Side-chain replacements in a minibinder against a DUF1801 domain-containing protein

The target is a bacterial DUF1801 domain-containing protein.

Target sequence: MPDAEAQLDGFLAKFEPEVAGQARSLLARMRARIAGAQVLVYDNYNALAIGFGPSDKAGAAVLSLAVFPRWVTLCFLQGKGLPDPAGLLKGAGSRVRHIRLDPPERLDMPEVQALISEAMARAEPPFDPAAPQRLIVKSVSAKQRPRRPRRPGG

Starting minibinder sequence: DEDEEYSFEYKGEDGSKLWVVFVSSKEALEEIEEIFEKIKDPKEIEEKLEKLRDKYAEEEDIQTVDYYLDKEE

Here is the predicted structure of the unmutated complex.
């Protein structure tokens, strides 16, 4: 009976309850926001990443939640060039921009919601809002950095 | 929220993986910039970044996410 939803629940359980709760809430909101999204989960060495795209192809994903030990960051995977009149996007790379969701209610900012809408509108291929939303575990690394905060002195 | 956030991207040698490194202090930023400037080998880059993540573990100034790509860009 382990399915992708149960697997993701287990990945999140490795985090402190507060940030796990934030990630669960943010994920639920992103899924409700993006009809037809293919939700791509990477429980990788450095972090848990939850991507949102129009297909099961990693390169097509446009948004991601990156779950860190104490916060979640919203990544715009094709974020260069998005209209950002409020200056919220961070990053200097050729593609990825991000917004630290700390506190997580920053997702509610109208300017952040506008950025999400524009990122979705630029997706190639386009999202199909009639498609069933799938959650797909793309990778699970055998070794992982701690998902909980380290203590000083090490 | 603080405006002292930076990020870097790099791809693995075969194009199958994308790393995005998030940095939230200028001290950590300078050290990471030096790594990317001087080192091309992805294995060596990851070894150096791992040491920096340990160095900054208390401050949590360096976070990394690694994505797998389906094919080269």
């Amino acid at each position: 009976m382990p399915d992708a939803e149960a697997q993701l629940d287990g990945f999140l359980a490795k985090f402190e309850p507060e940030v796990a709760g934030q990630a669960r809430s943010l994920l639920a909101r992103m899924r409700a926001r993006i009809a037809g999204a293919q939700v791509l989960v990477y429980d990788n060495y450095n972090a848990l990443a939850i991507g949102f795209g129009p297909s099961d192809k990693a390169g097509a994903a446009v948004l991601s939640l990156a779950v860190f030990p104490r916060w979640v960051t919203l990544c715009f995977l094709q974020g260069k060039g998005l209209p950002d009149p409020a200056g919220l996007l961070k990053g200097a790379g050729s593609r990825v921009r991000h917004i630290r969701l700390d506190p997580p209610e920053r997702l509610d900012m109208p300017e952040v919601q506008a950025l999400i809408s524009e990122a979705m509108a630029r997706a190639e291929p386009p999202f199909d809002p009639a498609a069933p939303q799938r959650l797909i575990v793309k990778s699970v690394s055998a070794k992982q950095r701690p998902r909980r905060p380290r203590r000083p002195g090490g | 929220d603080e405006d002292e956030e930076y990020s870097f991207e790099y791809k693995g040698e075969d194009g199958s993986k994308l790393w995005v490194v998030f940095v939230s202090s200028k001290e950590a930023l300078e050290e990471i910039e030096e790594i990317f400037e001087k080192i091309k080998d992805p294995k060596e880059i990851e070894e150096k970044l791992e040491k920096l993540r340990d160095k900054y573990a208390e401050e949590e100034d360096i976070q990394t996410v690694d994505y797998y790509l389906d094919k080269e860009e």

All structures and changes in binding described here come from computational modelling of the interface, and none has been measured.

The first step, E5D, is expected to enhance affinity. In a loop near the binder's N-terminus, Glu5 lies against the target's Lys90 and forms a salt bridge with its Arg100. Asp5, one methylene shorter, stays against Lys90 but trades the bridge for a hydrogen bond to the target's His98. The shorter reach may suit this spot while preserving the negative charge. The design with Asp5 becomes the parent for the next step.

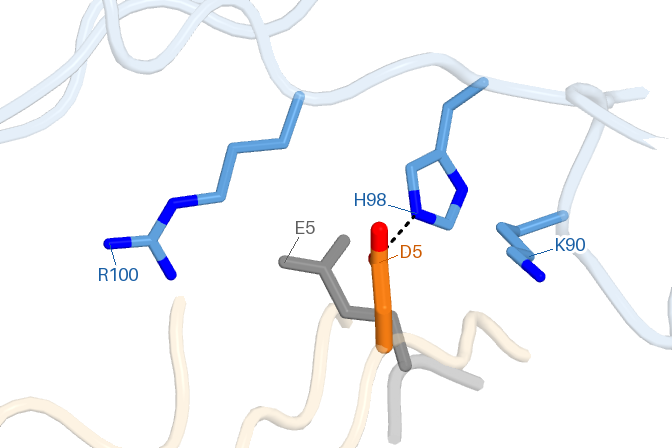
E5D beside target Lys90, His98 and Arg100, with the old side chain in gray, the new one in orange and target residues in blue. Throughout, dashed lines are the polar contacts of just the one model drawn; the text counts only contacts that most of the models share.

Step 2 combines F8I and V65N, and the modelled interaction gets much weaker. In the binder's first strand, Phe8 rests on the target's Ala92, whereas Ile8 only grazes Gly93. In the third strand, Val65 contacts the target's Ala47 and Ala66, and Asn65 keeps only Ala66. A polar amide is plausibly a poor match for these small nonpolar residues, but either replacement could be responsible. Neither is kept.

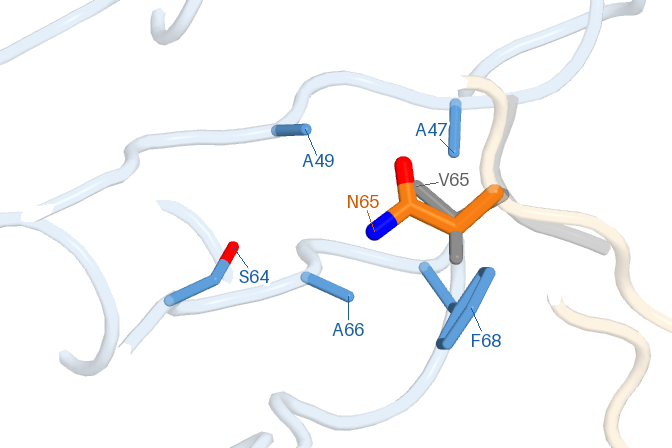
V65N with target Ala47, Ala49, Ser64, Ala66 and Phe68.

F22H together with E60R, in step 3, gives a far poorer predicted binder. Phe22, in the binder's second strand, sits against the target's Phe68, Thr73, Cys75 and His98. The more polar His22 retains only His98, to which it hydrogen bonds. In the loop before the third strand, Glu60 loses its salt bridge to the target's Arg70, and Arg60 lies on Trp71 instead. Both the lost packing and the charge reversal could contribute, and the parent stands.

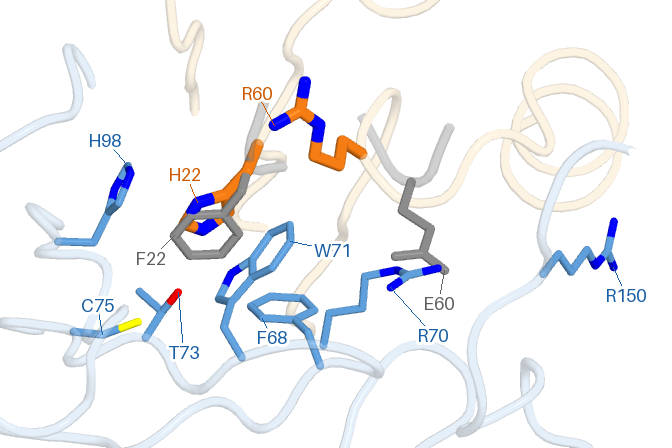
F22H and E60R with target Phe68, Arg70, Trp71, Thr73, Cys75, His98 and Arg150.

In step 4, the pair F22M and Y67L is expected to reduce affinity. Met22 preserves most of the contacts of Phe22 but misses the target's Cys75. In the binder's third strand, Tyr67 touches the target's Ala49, Ser64 and Leu77 and hydrogen bonds to that serine, while Leu67 reaches only Leu77. Hydrophobic character alone seems not to substitute for the rings, although the cost cannot be assigned to either position. Both aromatic residues stay.

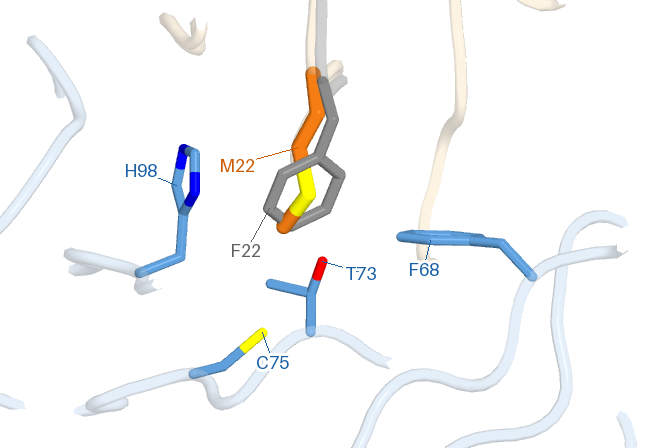
F22M with target Phe68, Thr73, Cys75 and His98.

Step 5 introduces E58Q and Q63L, which are expected to hurt considerably. In the parent, the binder's loop residue Glu58 forms a salt bridge with the target's Arg150 and a backbone hydrogen bond with Arg151, and Gln63 of the third strand lies against the target's Phe68 and Trp71. The replacements remove a charge and a polar amide, respectively. The variant cannot be placed reliably on the target, so there are no new contacts to interpret, and it is dropped.

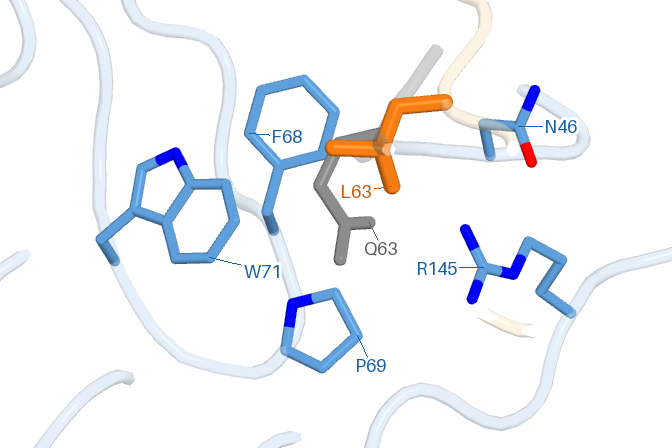
Q63L with target Asn46, Phe68, Pro69, Trp71 and Arg145.

With Y68D in step 6, the modelled interaction gets stronger. The binder's Tyr68, in the third strand, leans on the target's Tyr42. Asp68 maintains that contact and adds a hydrogen bond to the target's Ser139, while nearby the binder's Asp66 gains one to the target's Asn46. The ring therefore appears dispensable, and a small hydrogen-bond acceptor may make better use of these polar surroundings. The parent now carries E5D and Y68D.

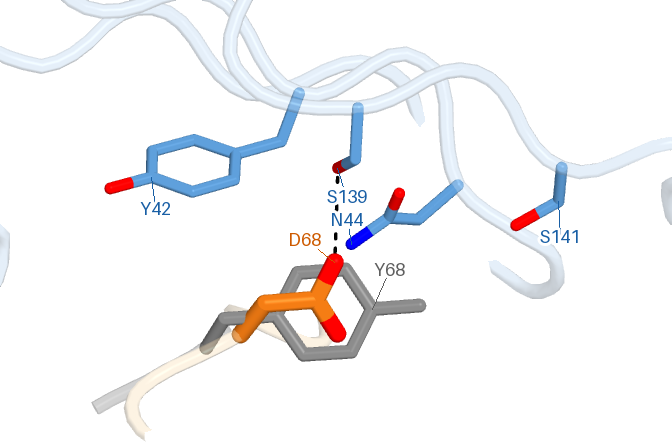
Y68D with target Tyr42, Asn44, Ser139 and Ser141.

Step 7, E59Y, is expected to reduce affinity sharply. Neither glutamate nor tyrosine holds a stable contact with the target from this binder loop position, so local contacts do not explain the result. Elsewhere, the binder's Tyr6 and Phe8 lose the target's Gly91 and Ala92, and its Asp66 loses a hydrogen bond to the backbone of the target's Asn46. The effect may be indirect, and Glu59 is retained.

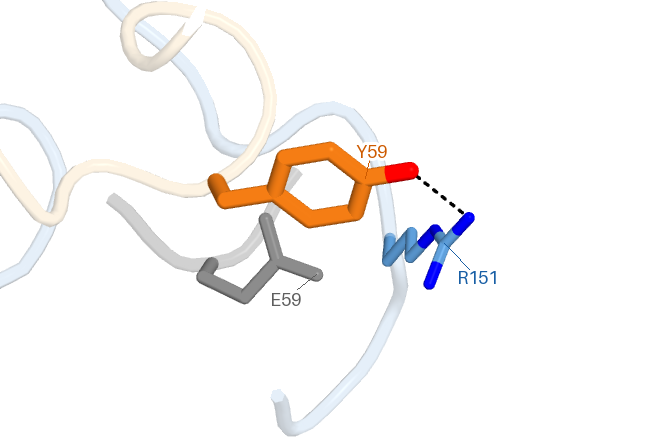
E59Y with target Arg151.

E9D yields a poorer predicted binder in step 8. From the binder's first strand, Glu9 hydrogen bonds to the backbone of the target's Ser94, Arg95 and Val96 and to the Ser94 side chain, as suits a carboxylate facing a loop. Asp9 reproduces these bonds and also rests against Arg95, so its own contacts offer no clear reason for the decline. Farther away, the binder's Asp66 again loses its bond to the target's Asn46 backbone. The parent is unchanged.

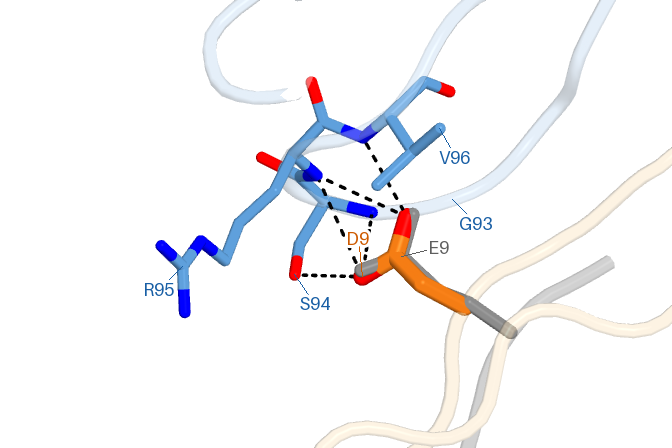
E9D with target Gly93, Ser94, Arg95 and Val96.

In step 9, Y67R makes the modelled interaction much weaker. In this parent, the binder's Tyr67 contacts the target's Tyr42, Ala49, Ser64 and Leu77 and hydrogen bonds to the serine. Arg67 keeps only Leu77. Its binder neighbors are disturbed too, as Val65 leaves the target's Ala47 and Ala66 and Asp68 loses its bond to the target's Ser139. A flexible, charged side chain probably fits this largely nonpolar site poorly, and it is not adopted.

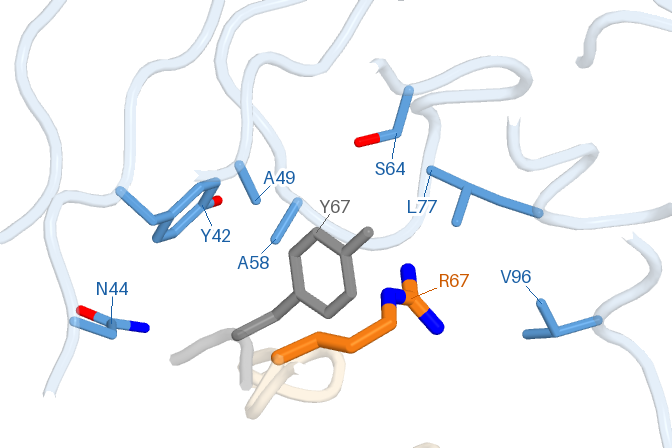
Y67R with target Tyr42, Asn44, Ala49, Ala58, Ser64, Leu77 and Val96.

Step 10 makes the replacement D66Y, which is expected to hurt. Asp66, in the binder's third strand, has a backbone hydrogen bond with the target's Asn44 and further hydrogen bonds to Asn46. Tyr66 still touches Asn44 but forms none of these bonds, and the flanking binder residues Val65 and Tyr67 lose the target's Ala66 and Tyr42, respectively. The asparagines seem to favor a compact polar partner, so Asp66 stays.

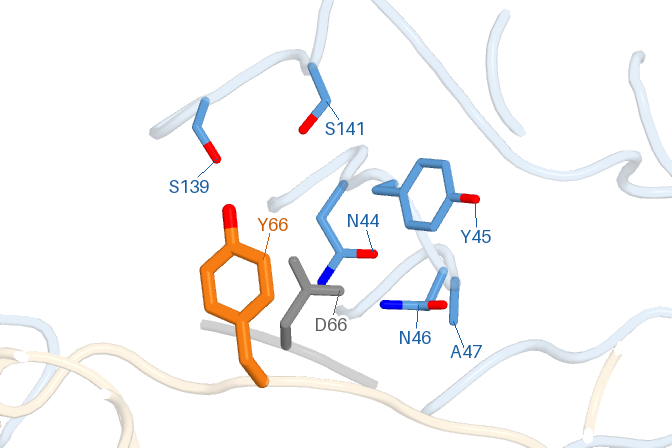
D66Y with target Asn44, Tyr45, Asn46, Ala47, Ser139 and Ser141.

Y67K, in step 11, produces a much poorer predicted binder. Lysine offers neither the flat ring that the binder's Tyr67 sets among the target's Tyr42, Ala49 and Leu77 nor the hydroxyl suited to the target's Ser64. Modelling finds no dependable binding arrangement, so the new contacts are unknown. Together with the leucine and arginine variants, the result suggests that this site prefers tyrosine's shape and chemistry. The variant is discarded.

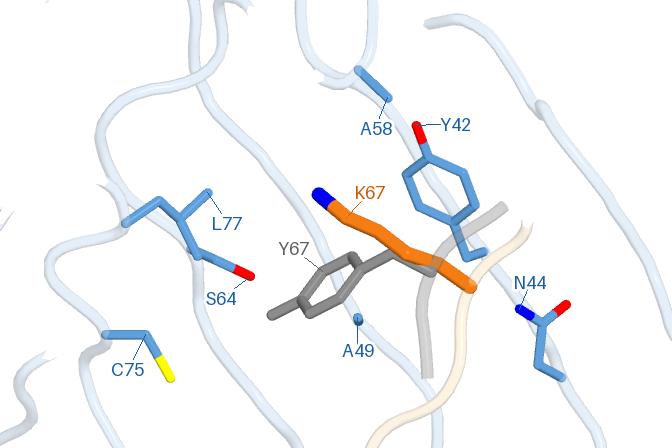
Y67K with target Tyr42, Asn44, Ala49, Ala58, Ser64, Cys75 and Leu77.

The replacement in step 12 is Q63Y, and it is expected to reduce affinity substantially. Like Gln63, the binder's Tyr63 lies against the target's Phe68 and Trp71, and it extends to Asn46 and Pro69 as well. However, the binder's Tyr6 loses the target's Gly91 and Ala92, and its Phe22 loses the target's Thr73. The larger ring may shift the binder's seating, though the contacts do not establish a cause. Gln63 is kept.

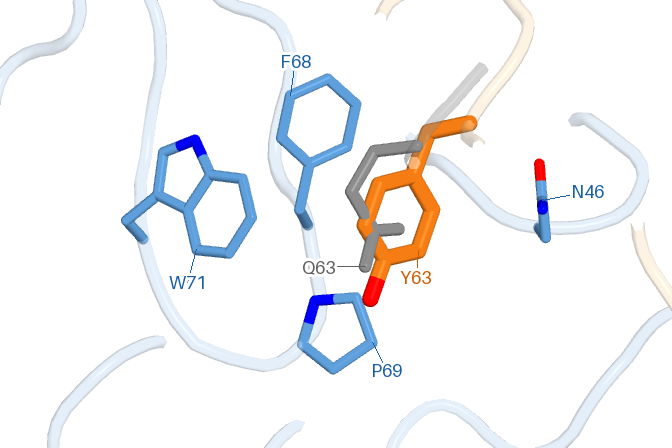
Q63Y with target Asn46, Phe68, Pro69 and Trp71.

Step 13 pairs E9D with T64S and gives a better predicted binder. The binder's Asp9 holds the backbone of the target's Arg95 and Val96 but lacks the bonds that Glu9 makes to Ser94. In the binder's third strand, Thr64 merely touches the target's Asn46, whereas Ser64 also hydrogen bonds to it. Because E9D alone is expected to hurt in the same parent, the comparison points to T64S, at least alongside Asp9. Removing the methyl group may let the hydroxyl turn toward the asparagine. Both replacements enter the parent.

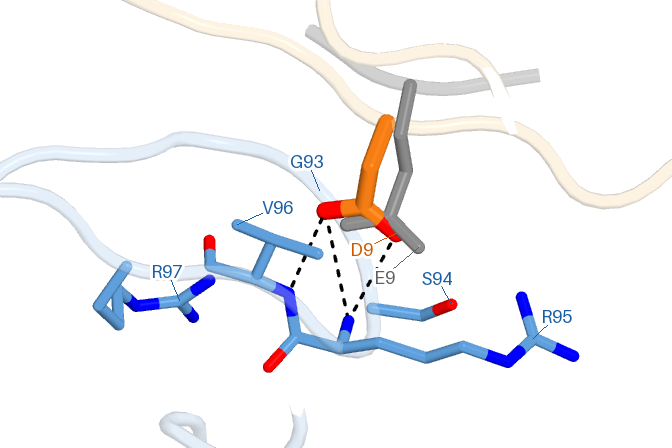
E9D with target Gly93, Ser94, Arg95, Val96 and Arg97.

In step 14, A57G leaves the modelled interaction essentially unchanged. This position lies in the loop following the binder's second helix, and neither alanine nor glycine has a persistent target contact in this background. The methyl group apparently contributes little to the interface, and the parent keeps Ala57.

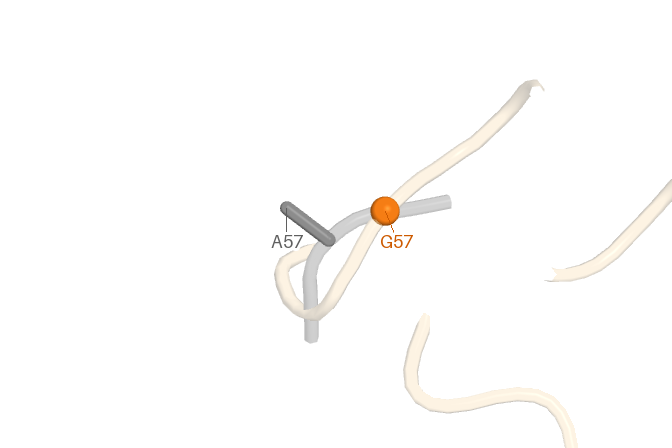
A57G, with no target residue near enough to be drawn.

K11H and E73R together are expected to hurt in step 15. Lys11, in the binder's first strand, lies against the target's Arg95 despite their like charges, and His11 replaces that pairing with a hydrogen bond. At the binder's C-terminus, neither Glu73 nor Arg73 engages the target consistently. The local change looks favorable, so the contacts leave the outcome unexplained. The charge reversal could matter, but it is not tested separately, and neither replacement is carried forward.

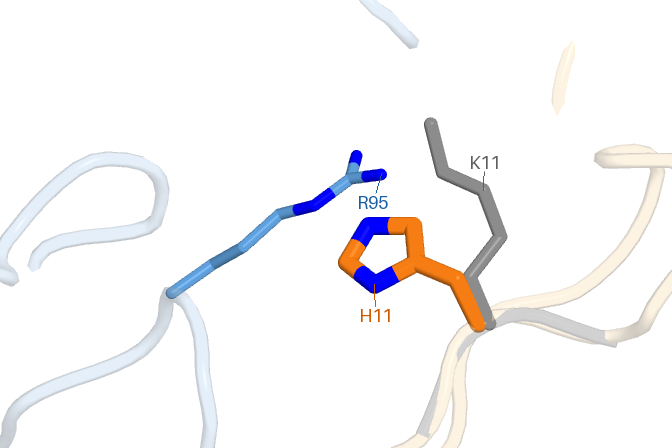
K11H with target Arg95.

With D66I in step 16, the modelled interaction gets weaker. The binder's Ile66 preserves the backbone hydrogen bond with the target's Asn44 but loses the other bonds that Asp66 makes to Asn44 and Asn46. The binder's Val65 also loses the target's Ala47. As with tyrosine at this position, the likely cost is the missing carboxylate beside the asparagines, and Asp66 remains.

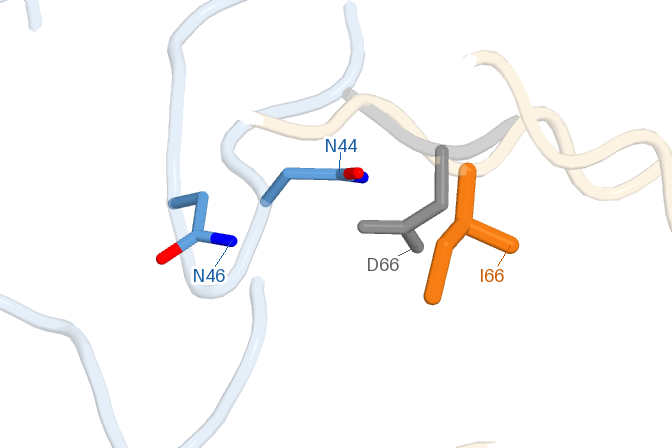
D66I with target Asn44 and Asn46.

The best design overall comes from step 13 and carries E5D, E9D, T64S and Y68D. It is a far better predicted binder than the starting design, and its interface is modelled with confidence.

Final minibinder sequence: DEDEDYSFDYKGEDGSKLWVVFVSSKEALEEIEEIFEKIKDPKEIEEKLEKLRDKYAEEEDIQSVDYDLDKEE

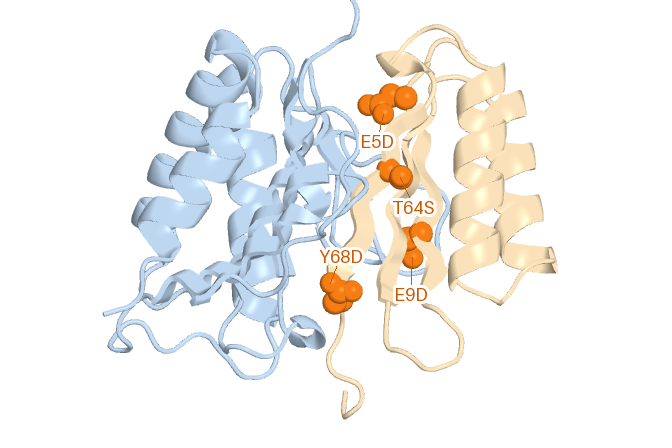
The final complex, with the target in pale blue, the binder in pale orange and the side chains that differ from the start as orange spheres.

The predictions favor a binder whose third strand alternates nonpolar packing with small polar side chains. The clearest preferences are for tyrosine at binder position 67, against the target's Tyr42, Ala49, Ser64 and Leu77, and aspartate at 66, beside the target's Asn44 and Asn46. Serine at binder position 64 and aspartate at 68 add hydrogen bonds to the target's Asn46 and Ser139. The binder's Phe8, Phe22 and Val65 supply further packing, though they are replaced only in combination with other residues. Toward the binder's N-terminus, aspartate at 5 suits the target's His98, and a carboxylate at 9 holds the backbone around the target's Arg95 and Val96, with no sign that aspartate is itself the better choice there.

The predictions disfavor a positive charge at binder position 67, bulky or nonpolar residues at 66, and tyrosine in place of Gln63 or Glu59. On this target, extra contacts from a larger side chain do not ensure higher predicted affinity, and the favored designs keep the existing packing while placing short polar groups where they can form hydrogen bonds.